# Mutations in a nanobody designed against ribosomal protein bL21

The target was the bacterial large ribosomal subunit protein bL21.

Target sequence: MFAIIETGGKQYRVQEGQQFKVALMDAEPGSEVSLDRVLMVGQGEDVSVGRPVLDGAAVACEVVAHGRDRKIIVFKKKRRKDYRKKQGHRQDFTALKVKSIQV

Starting nanobody, numbered sequentially along the chain: QVQLVESGGGLVQAGGTLKLSCAASGSSISDYTMAWYRQAPGKQRELVASIFKDGSTLYADSVKGRFTISKDNAENTLYLRMNSLKPEDTAVYYCKAARTERGPRHVYWGQGTQVTVSS

Here is the predicted structure of the unmutated complex.
């Protein structure tokens, strides 16, 4: 079984047990989050498509970790603002693991 | 809110047939995505079949071709017809109703009905 979900303005194809990265969420690692904008669910040859979402469907995820796409640049100044002065664009993310697709 | 009461479970020989019913009250099932789940001893609760508001259905691979989910909006009742039952189908079967109102998702469960399939 797979689902197409929408979160943070992006779409993801997910299956049970899969990990994927989303925009940083305010959730503790080890906690559960529920993603309820499910656009489509497929099982074998069966497909159900939302208009725009499948009402009542959700994907339960475990929060695995938070992270960044790039390493932190070596500190060169005392002021935090100068230290963090855009040494490359940074996007924080949350890693999620799909626990179940609930339909 | 909706209240769900399952019935129709029991003891049946392998190869037999059962029909489960889930009577709903408080709201119309036409407003919900409806599903059957089951939980065997020592296992996690798992999807058996789902029927969406548009009438489309999904089945777990283990039951496809043997089980049929259906609903009767006039009787406000969800059904599961189970043919060719196997000992592996032994579980408590739960009716589920779900909808996403504006904002929050709401999920309601019945109390469950036991199905036991003997060898």

All structures and binding effects were computed and would need confirming by experiment.

## T57N and R105F

In the starting binder, T57 in CDR2 grazed target D46, while R105 in CDR3 lay against target G56, A57 and A58 and hydrogen-bonded to Q102 and the G56 backbone. The T57N/R105F candidate showed a large loss in predicted affinity. It had no reliable bound pose, and the starting design remained the parent. Phenylalanine cannot supply arginine's side-chain hydrogen bonds, a plausible cause, although T57N may have contributed.

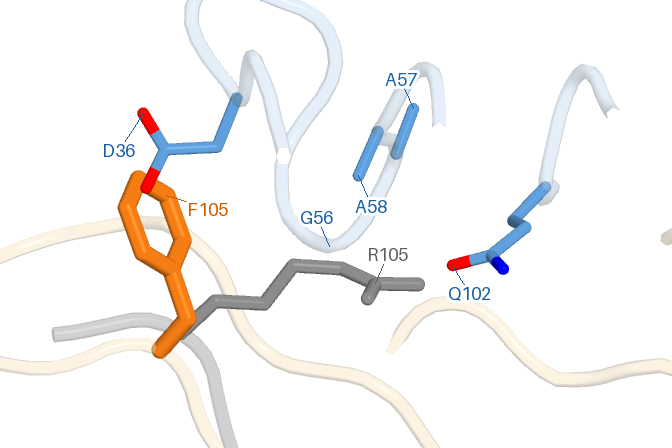
R105F, with the old side chain in gray, the new one in orange and target residues, including G56, A57, A58 and Q102, in blue. The close-ups each come from a single predicted structure, whose polar contacts are dashed; the text counts only contacts that most of the models share.

## Y59D, K96I and T100V

Binder Y59 in CDR2 lightly touched target Q43 and D46. In CDR3, K96 brushed target Q102 and V103, and T100 hydrogen-bonded to target D55 and G56. The binder with Y59D, K96I and T100V was predicted to fall far short of the parent and could not be placed confidently. Losing the threonine hydroxyl, or adding an acid near target D46, may have been responsible.

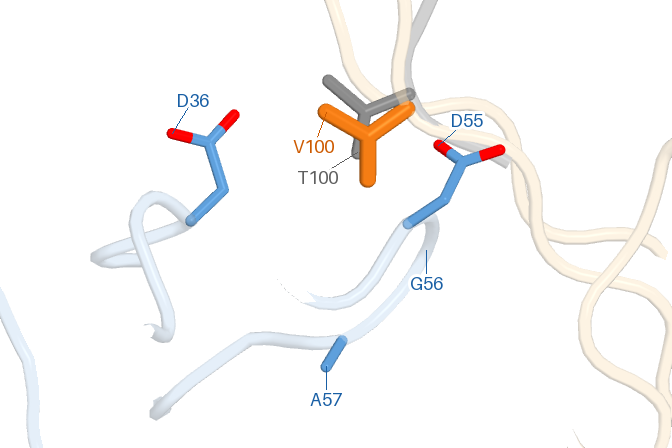
T100V beside target D55, G56 and A57.

## D31N

D31, in the binder's CDR1, made only marginal contact with target D55. The D31N candidate was expected to bind on par with the parent and was not retained. The asparagine stayed equally peripheral, and binder L47 gained contact with target M1. The charge at this position apparently mattered little.

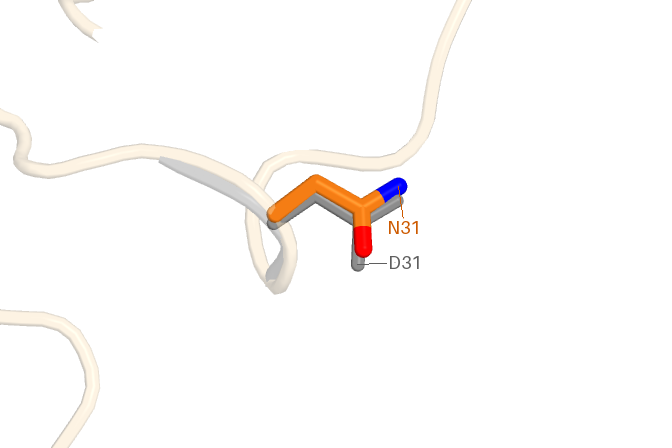
D31N, with no target residue close enough to be drawn.

## F52E, Y59G and R99I

Binder F52 in CDR2 rested against target S48, L54 and V103. Binder Y59 skimmed target Q43 and D46, and R99 in CDR3 skimmed target D55 and G56. Swapped into the parent, F52E, Y59G and R99I severely impaired modelled binding. No dependable pose emerged. A carboxylate would probably suit the nonpolar L54 and V103 poorly, but its effect was not isolated.

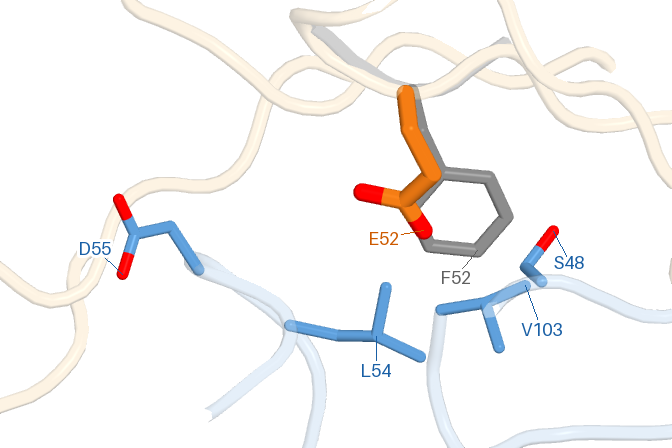
F52E beside target S48, L54 and V103.

## F52L

F52L replaced the binder's aromatic ring at target S48, L54 and V103 with a smaller hydrophobic group. Assessed against the target, this candidate lost predicted affinity. Leucine kept only the L54 contact, although binder L58 now reached target V103. Hydrophobicity alone therefore seemed insufficient, and the breadth of the ring was probably needed to span the patch.

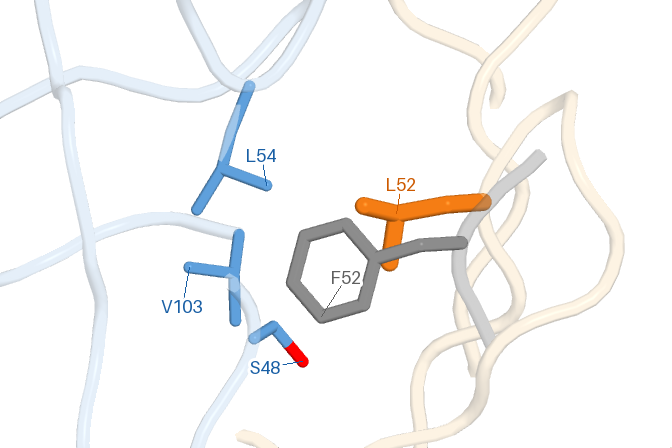
F52L with target S48, L54 and V103.

## L58N

L58, in the binder's CDR2, sat against target V41 and D46. The binder with L58N underperformed the parent by a wide margin in the predictions, and its placement was uncertain. Because asparagine is close to leucine in size but polar, the result suggested a need for nonpolar surface against target V41.

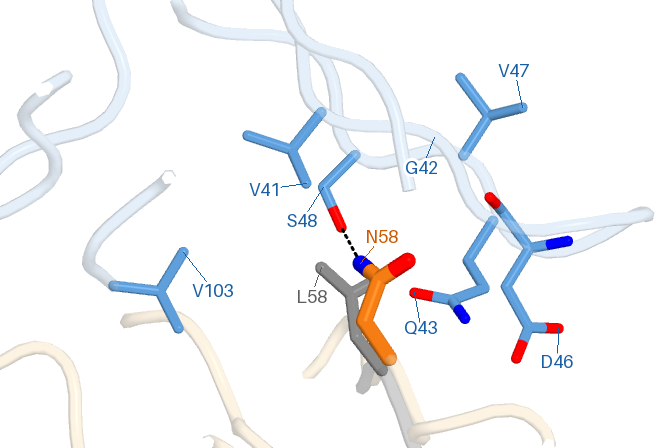
L58N among target V41, G42, Q43, D46, V47 and S48.

## S28I, T33I and A98S

In the binder's CDR1, S28 had no consistent target contact and T33 hydrogen-bonded to the backbone of target D55. A98 in CDR3 lay against target G56. The S28I/T33I/A98S candidate was expected to bind more strongly than the parent, and it became the new parent.

I33 traded the hydrogen bond for packing along target L54, D55, G56 and A57, while S98 kept its contact and added a hydrogen bond to the G56 backbone. Elsewhere, binder L47 met target M1 and the Y59 backbone bonded to target D46, whereas binder S50 lost its bond to target V103 and K53 its packing against D55. A closer fit to the target loop around G56 was the likely benefit, though no single mutation could be credited.

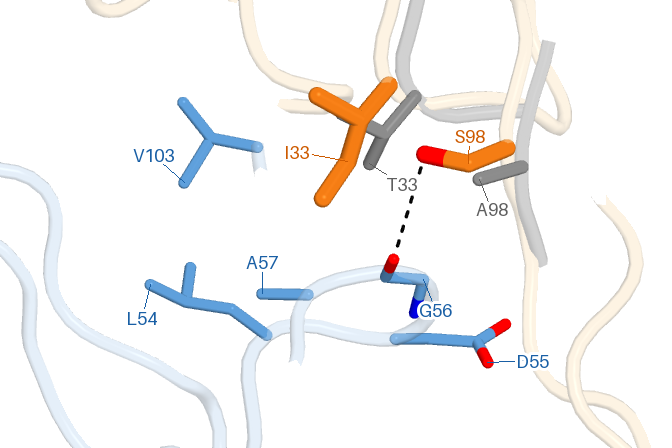
T33I and A98S beside target L54, D55, G56 and A57.

## L58W

L58W put a bulky indole where the binder's leucine met target V41 and D46. Introduced into the new parent, it sharply reduced predicted binding and left no trustworthy pose. Taken with L58N, this suggested a site that was selective for size as well as nonpolar character.

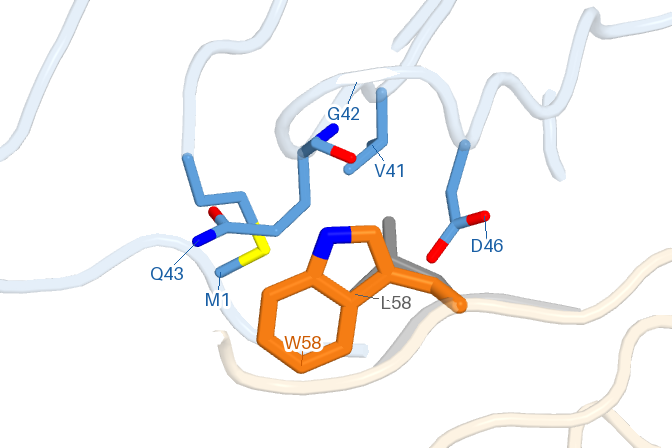
L58W beside target V41, G42, Q43 and D46.

## F52N, T100M and R105K

Binder F52 covered target S48, L54 and V103, T100 hydrogen-bonded to target D55 and G56, and R105 to target G56 and Q102. The F52N/T100M/R105K candidate registered a large loss in computed affinity. Its contacts could not be assigned reliably. Lysine preserved the positive charge, but the ring, hydroxyl and guanidinium were all removed, and any of these losses could have mattered.

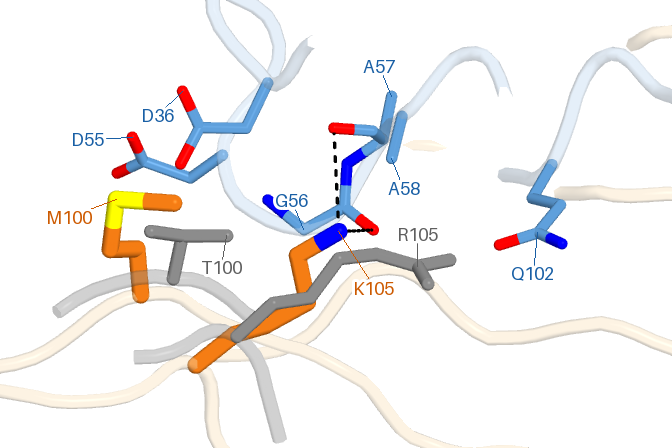
R105K and T100M near target D55, G56, A58 and Q102.

## K96Q and T100H

Binder K96 lay at the fringe of target Q102 and V103, while T100 bonded to target D55 and G56. The binder with K96Q and T100H was predicted to trail the parent badly, with no credible pose. An imidazole may not have fitted where threonine did, or the lysine's charge may have been useful near V103, the end of the target chain.

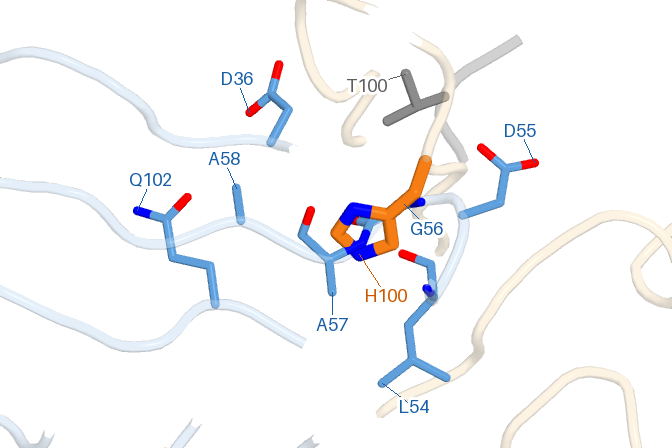
T100H near target D55, G56, A57 and Q102.

## F52E, S56E and R99K

In the parent, F52 contacted target S48, L54 and V103, S56 in CDR2 hydrogen-bonded to target S48, and R99 grazed target D55 and G56. The F52E/S56E/R99K candidate was expected to bind far more weakly. No bound arrangement was well supported. The glutamates plausibly disrupted packing while bringing negative charge toward a surface already carrying D46 and D55.

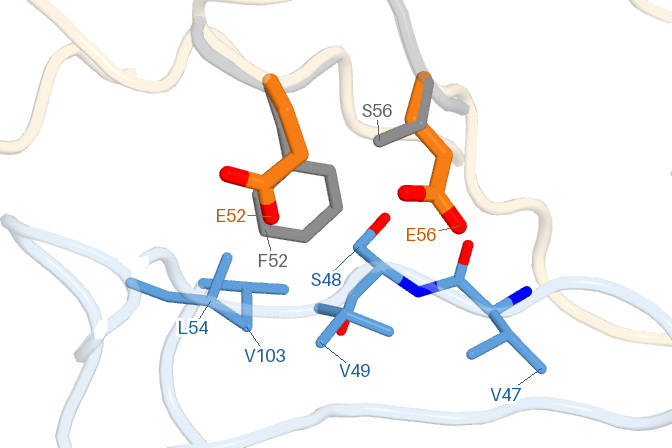
S56E and F52E beside target S48, V49, L54 and V103.

## R99E and E101R

Both positions lay in the binder's CDR3, where R99 brushed target D55 and G56, and E101 brushed D55. Exchanging their charges through R99E and E101R greatly impaired predicted binding. E99 only grazed G56, and R101 made no lasting contact. Binder I33 lost target L54, while binder Y37 and T100 lost hydrogen bonds to the target backbone at V103 and G56, respectively. Repulsion between E99 and target D55 may have shifted the loop.

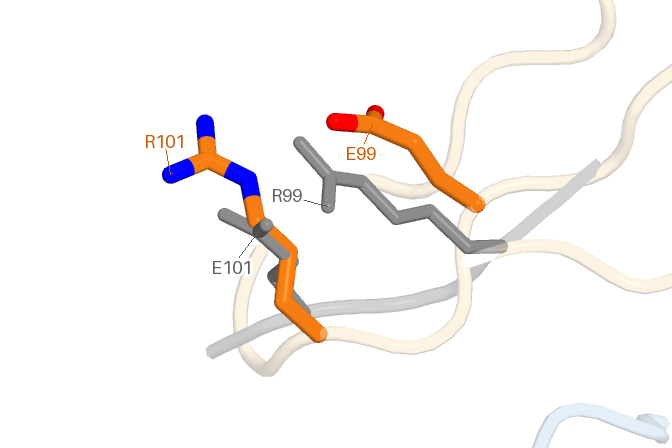
R99E and E101R, with no target residue near enough to be shown.

## E101Y

E101Y removed the binder glutamate that lightly touched target D55. This candidate showed essentially no change in predicted affinity, so the parent was kept. The tyrosine found no stable partner, and target D55 lost its packing with binder I33, its salt bridge with K53 and its hydrogen bond with T100. The contacts did not explain why those losses were tolerated.

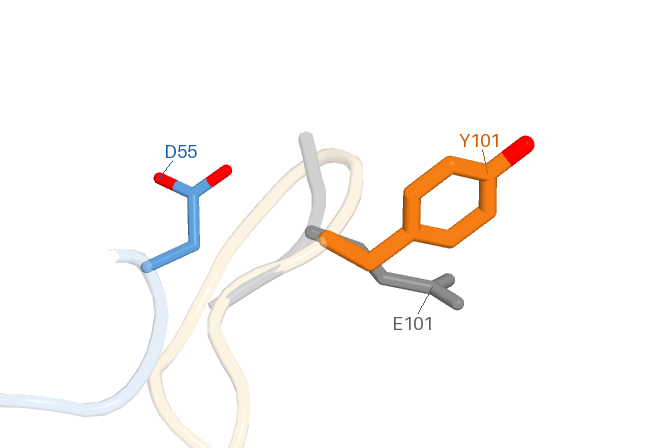
E101Y with target D55.

## S56A and R99S

Binder S56 hydrogen-bonded to target S48, and R99 sat at the edge of target D55 and G56. The binder with S56A and R99S fell far below the parent in modelled binding. A56 only skimmed target S48 and L54, and S99 had no persistent contact. Binder I33 shifted from target L54 and D55 to V103, and L47 left target M1. Loss of the serine hydroxyl or of the arginine may have outweighed gains such as a bond from the binder's T57 backbone to target S48.

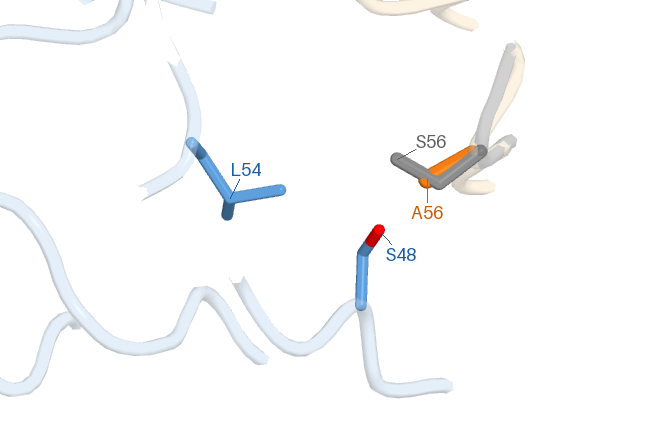
S56A beside target S48 and L54.

## F52Q, T100N and R105S

These mutations replaced binder F52, which lay on target S48, L54 and V103, along with T100 and R105, which both bonded to the target G56 backbone. The candidate was expected to show much weaker binding than the parent, and its pose was unresolved. All the replacements could form hydrogen bonds, but they presumably lacked the shape or reach of the originals.

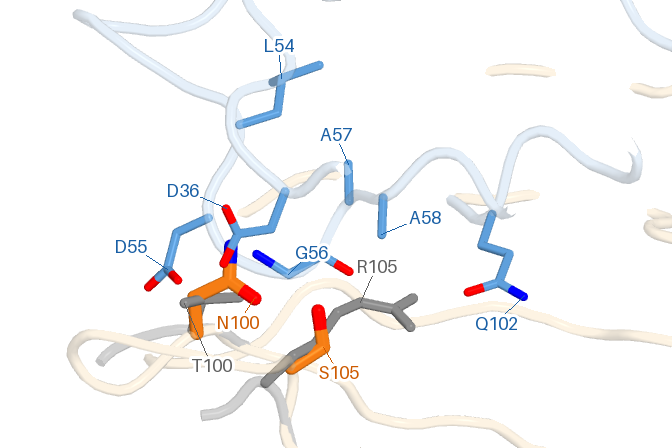
T100N and R105S near target D55, G56, A58 and Q102.

## S50L and E101Y

In the parent, S50 in CDR2 made only glancing contact with target V103, as E101 did with target D55. Together, S50L and E101Y boosted predicted binding, and both were carried forward.

L50 settled against target V103, while Y101 had no steady partner. Binder I33 also reached V103, L47 met target Q43, and F52 extended to target V41. In exchange, I33 left target L54 and D55, and binder Y37 lost its bond to V103. Since E101Y alone had been neutral in the same parent, S50L probably drove the gain by enclosing the valine in nonpolar side chains.

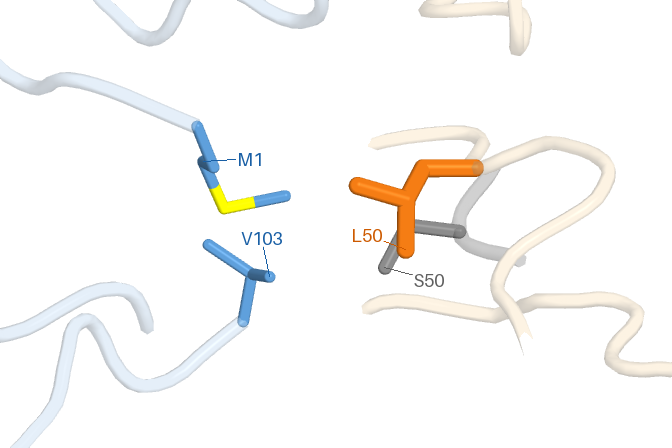
S50L beside target M1 and V103.

## P104I

P104, in the binder's CDR3, had no sustained contact with the target. The P104I candidate gained predicted affinity and became the parent. Isoleucine likewise made no steady contact, and the only addition was between binder framework residue D61 and target E45. Removing proline's backbone constraint may have let CDR3 settle differently, but the contacts offered no direct explanation.

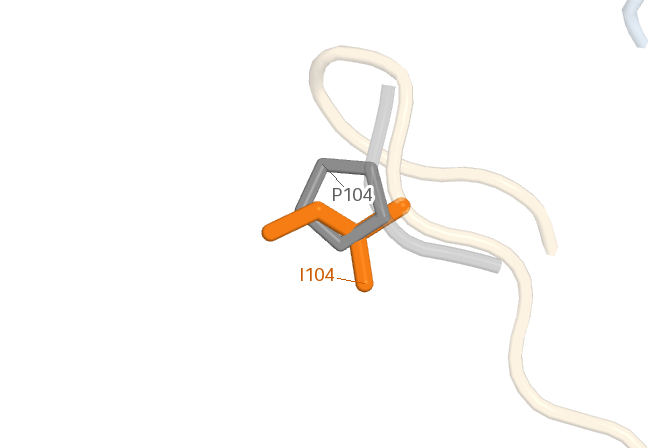
P104I, with no target residue within drawing range.

## S56R and L58Y

In this parent, S56 lightly touched target S48, V49 and L54, while L58 nestled among target V41, G42, Q43, D46, V47 and S48. The binder with S56R and L58Y was predicted to underperform the parent severely and was not retained. It gave no reliable pose. Crowding by tyrosine would be consistent with L58W, although the long arginine could also have interfered.

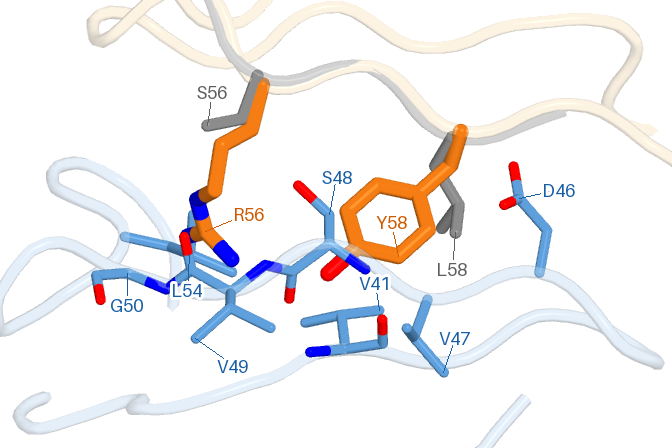
L58Y and S56R near target V41, D46, S48, V49 and L54.

## The resulting design and the target's preferences

The best design carried S28I, T33I, S50L, A98S, E101Y and P104I. Its predicted binding was far better than that of the starting nanobody, and its interface was modelled with confidence.

Final sequence: QVQLVESGGGLVQAGGTLKLSCAASGSIISDYIMAWYRQAPGKQRELVALIFKDGSTLYADSVKGRFTISKDNAENTLYLRMNSLKPEDTAVYYCKASRTYRGIRHVYWGQGTQVTVSS

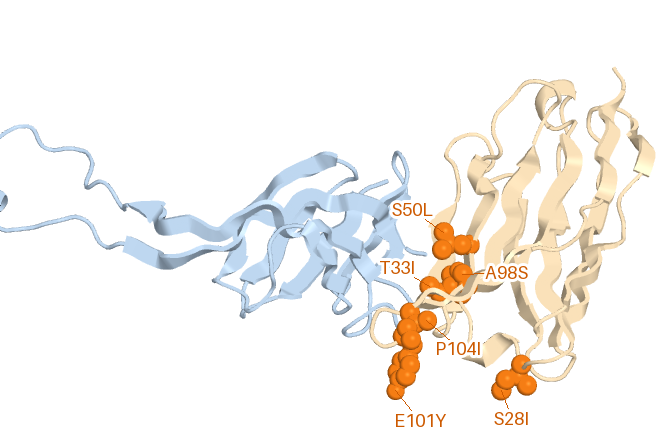
The whole final complex, with the target in pale blue, the binder in pale orange and the side chains that differ from the start as orange spheres.

The predictions favored a nonpolar core of well-matched side chains. Binder I33, L50 and F52 surrounded target V103, with the F52 ring also spanning target V41, S48 and L54. Binder L58 fitted against the target strands around V41 and D46. Single mutations supported phenylalanine over leucine at position 52, and leucine over asparagine or tryptophan at position 58.

Around this core, the favored design offered complementary charges and hydrogen-bonding groups. Binder K53 and K64 formed salt bridges with target D55 and D46, respectively, while the Y59 backbone bonded to target D46 and binder D61 to the target E45 backbone. In the final CDR3, K96, S98 and R105 all hydrogen-bonded to the backbone of target V103, and T100 bonded to target G56 and Q102.

The predictions disfavored shrinking F52 and making L58 polar or bulky. Candidates with a polar residue at binder position 52, or with replacements at S56, Y59, K96, R99, T100 or R105, also fared poorly. Those changes came only in combinations, so the case for avoiding each one was less certain.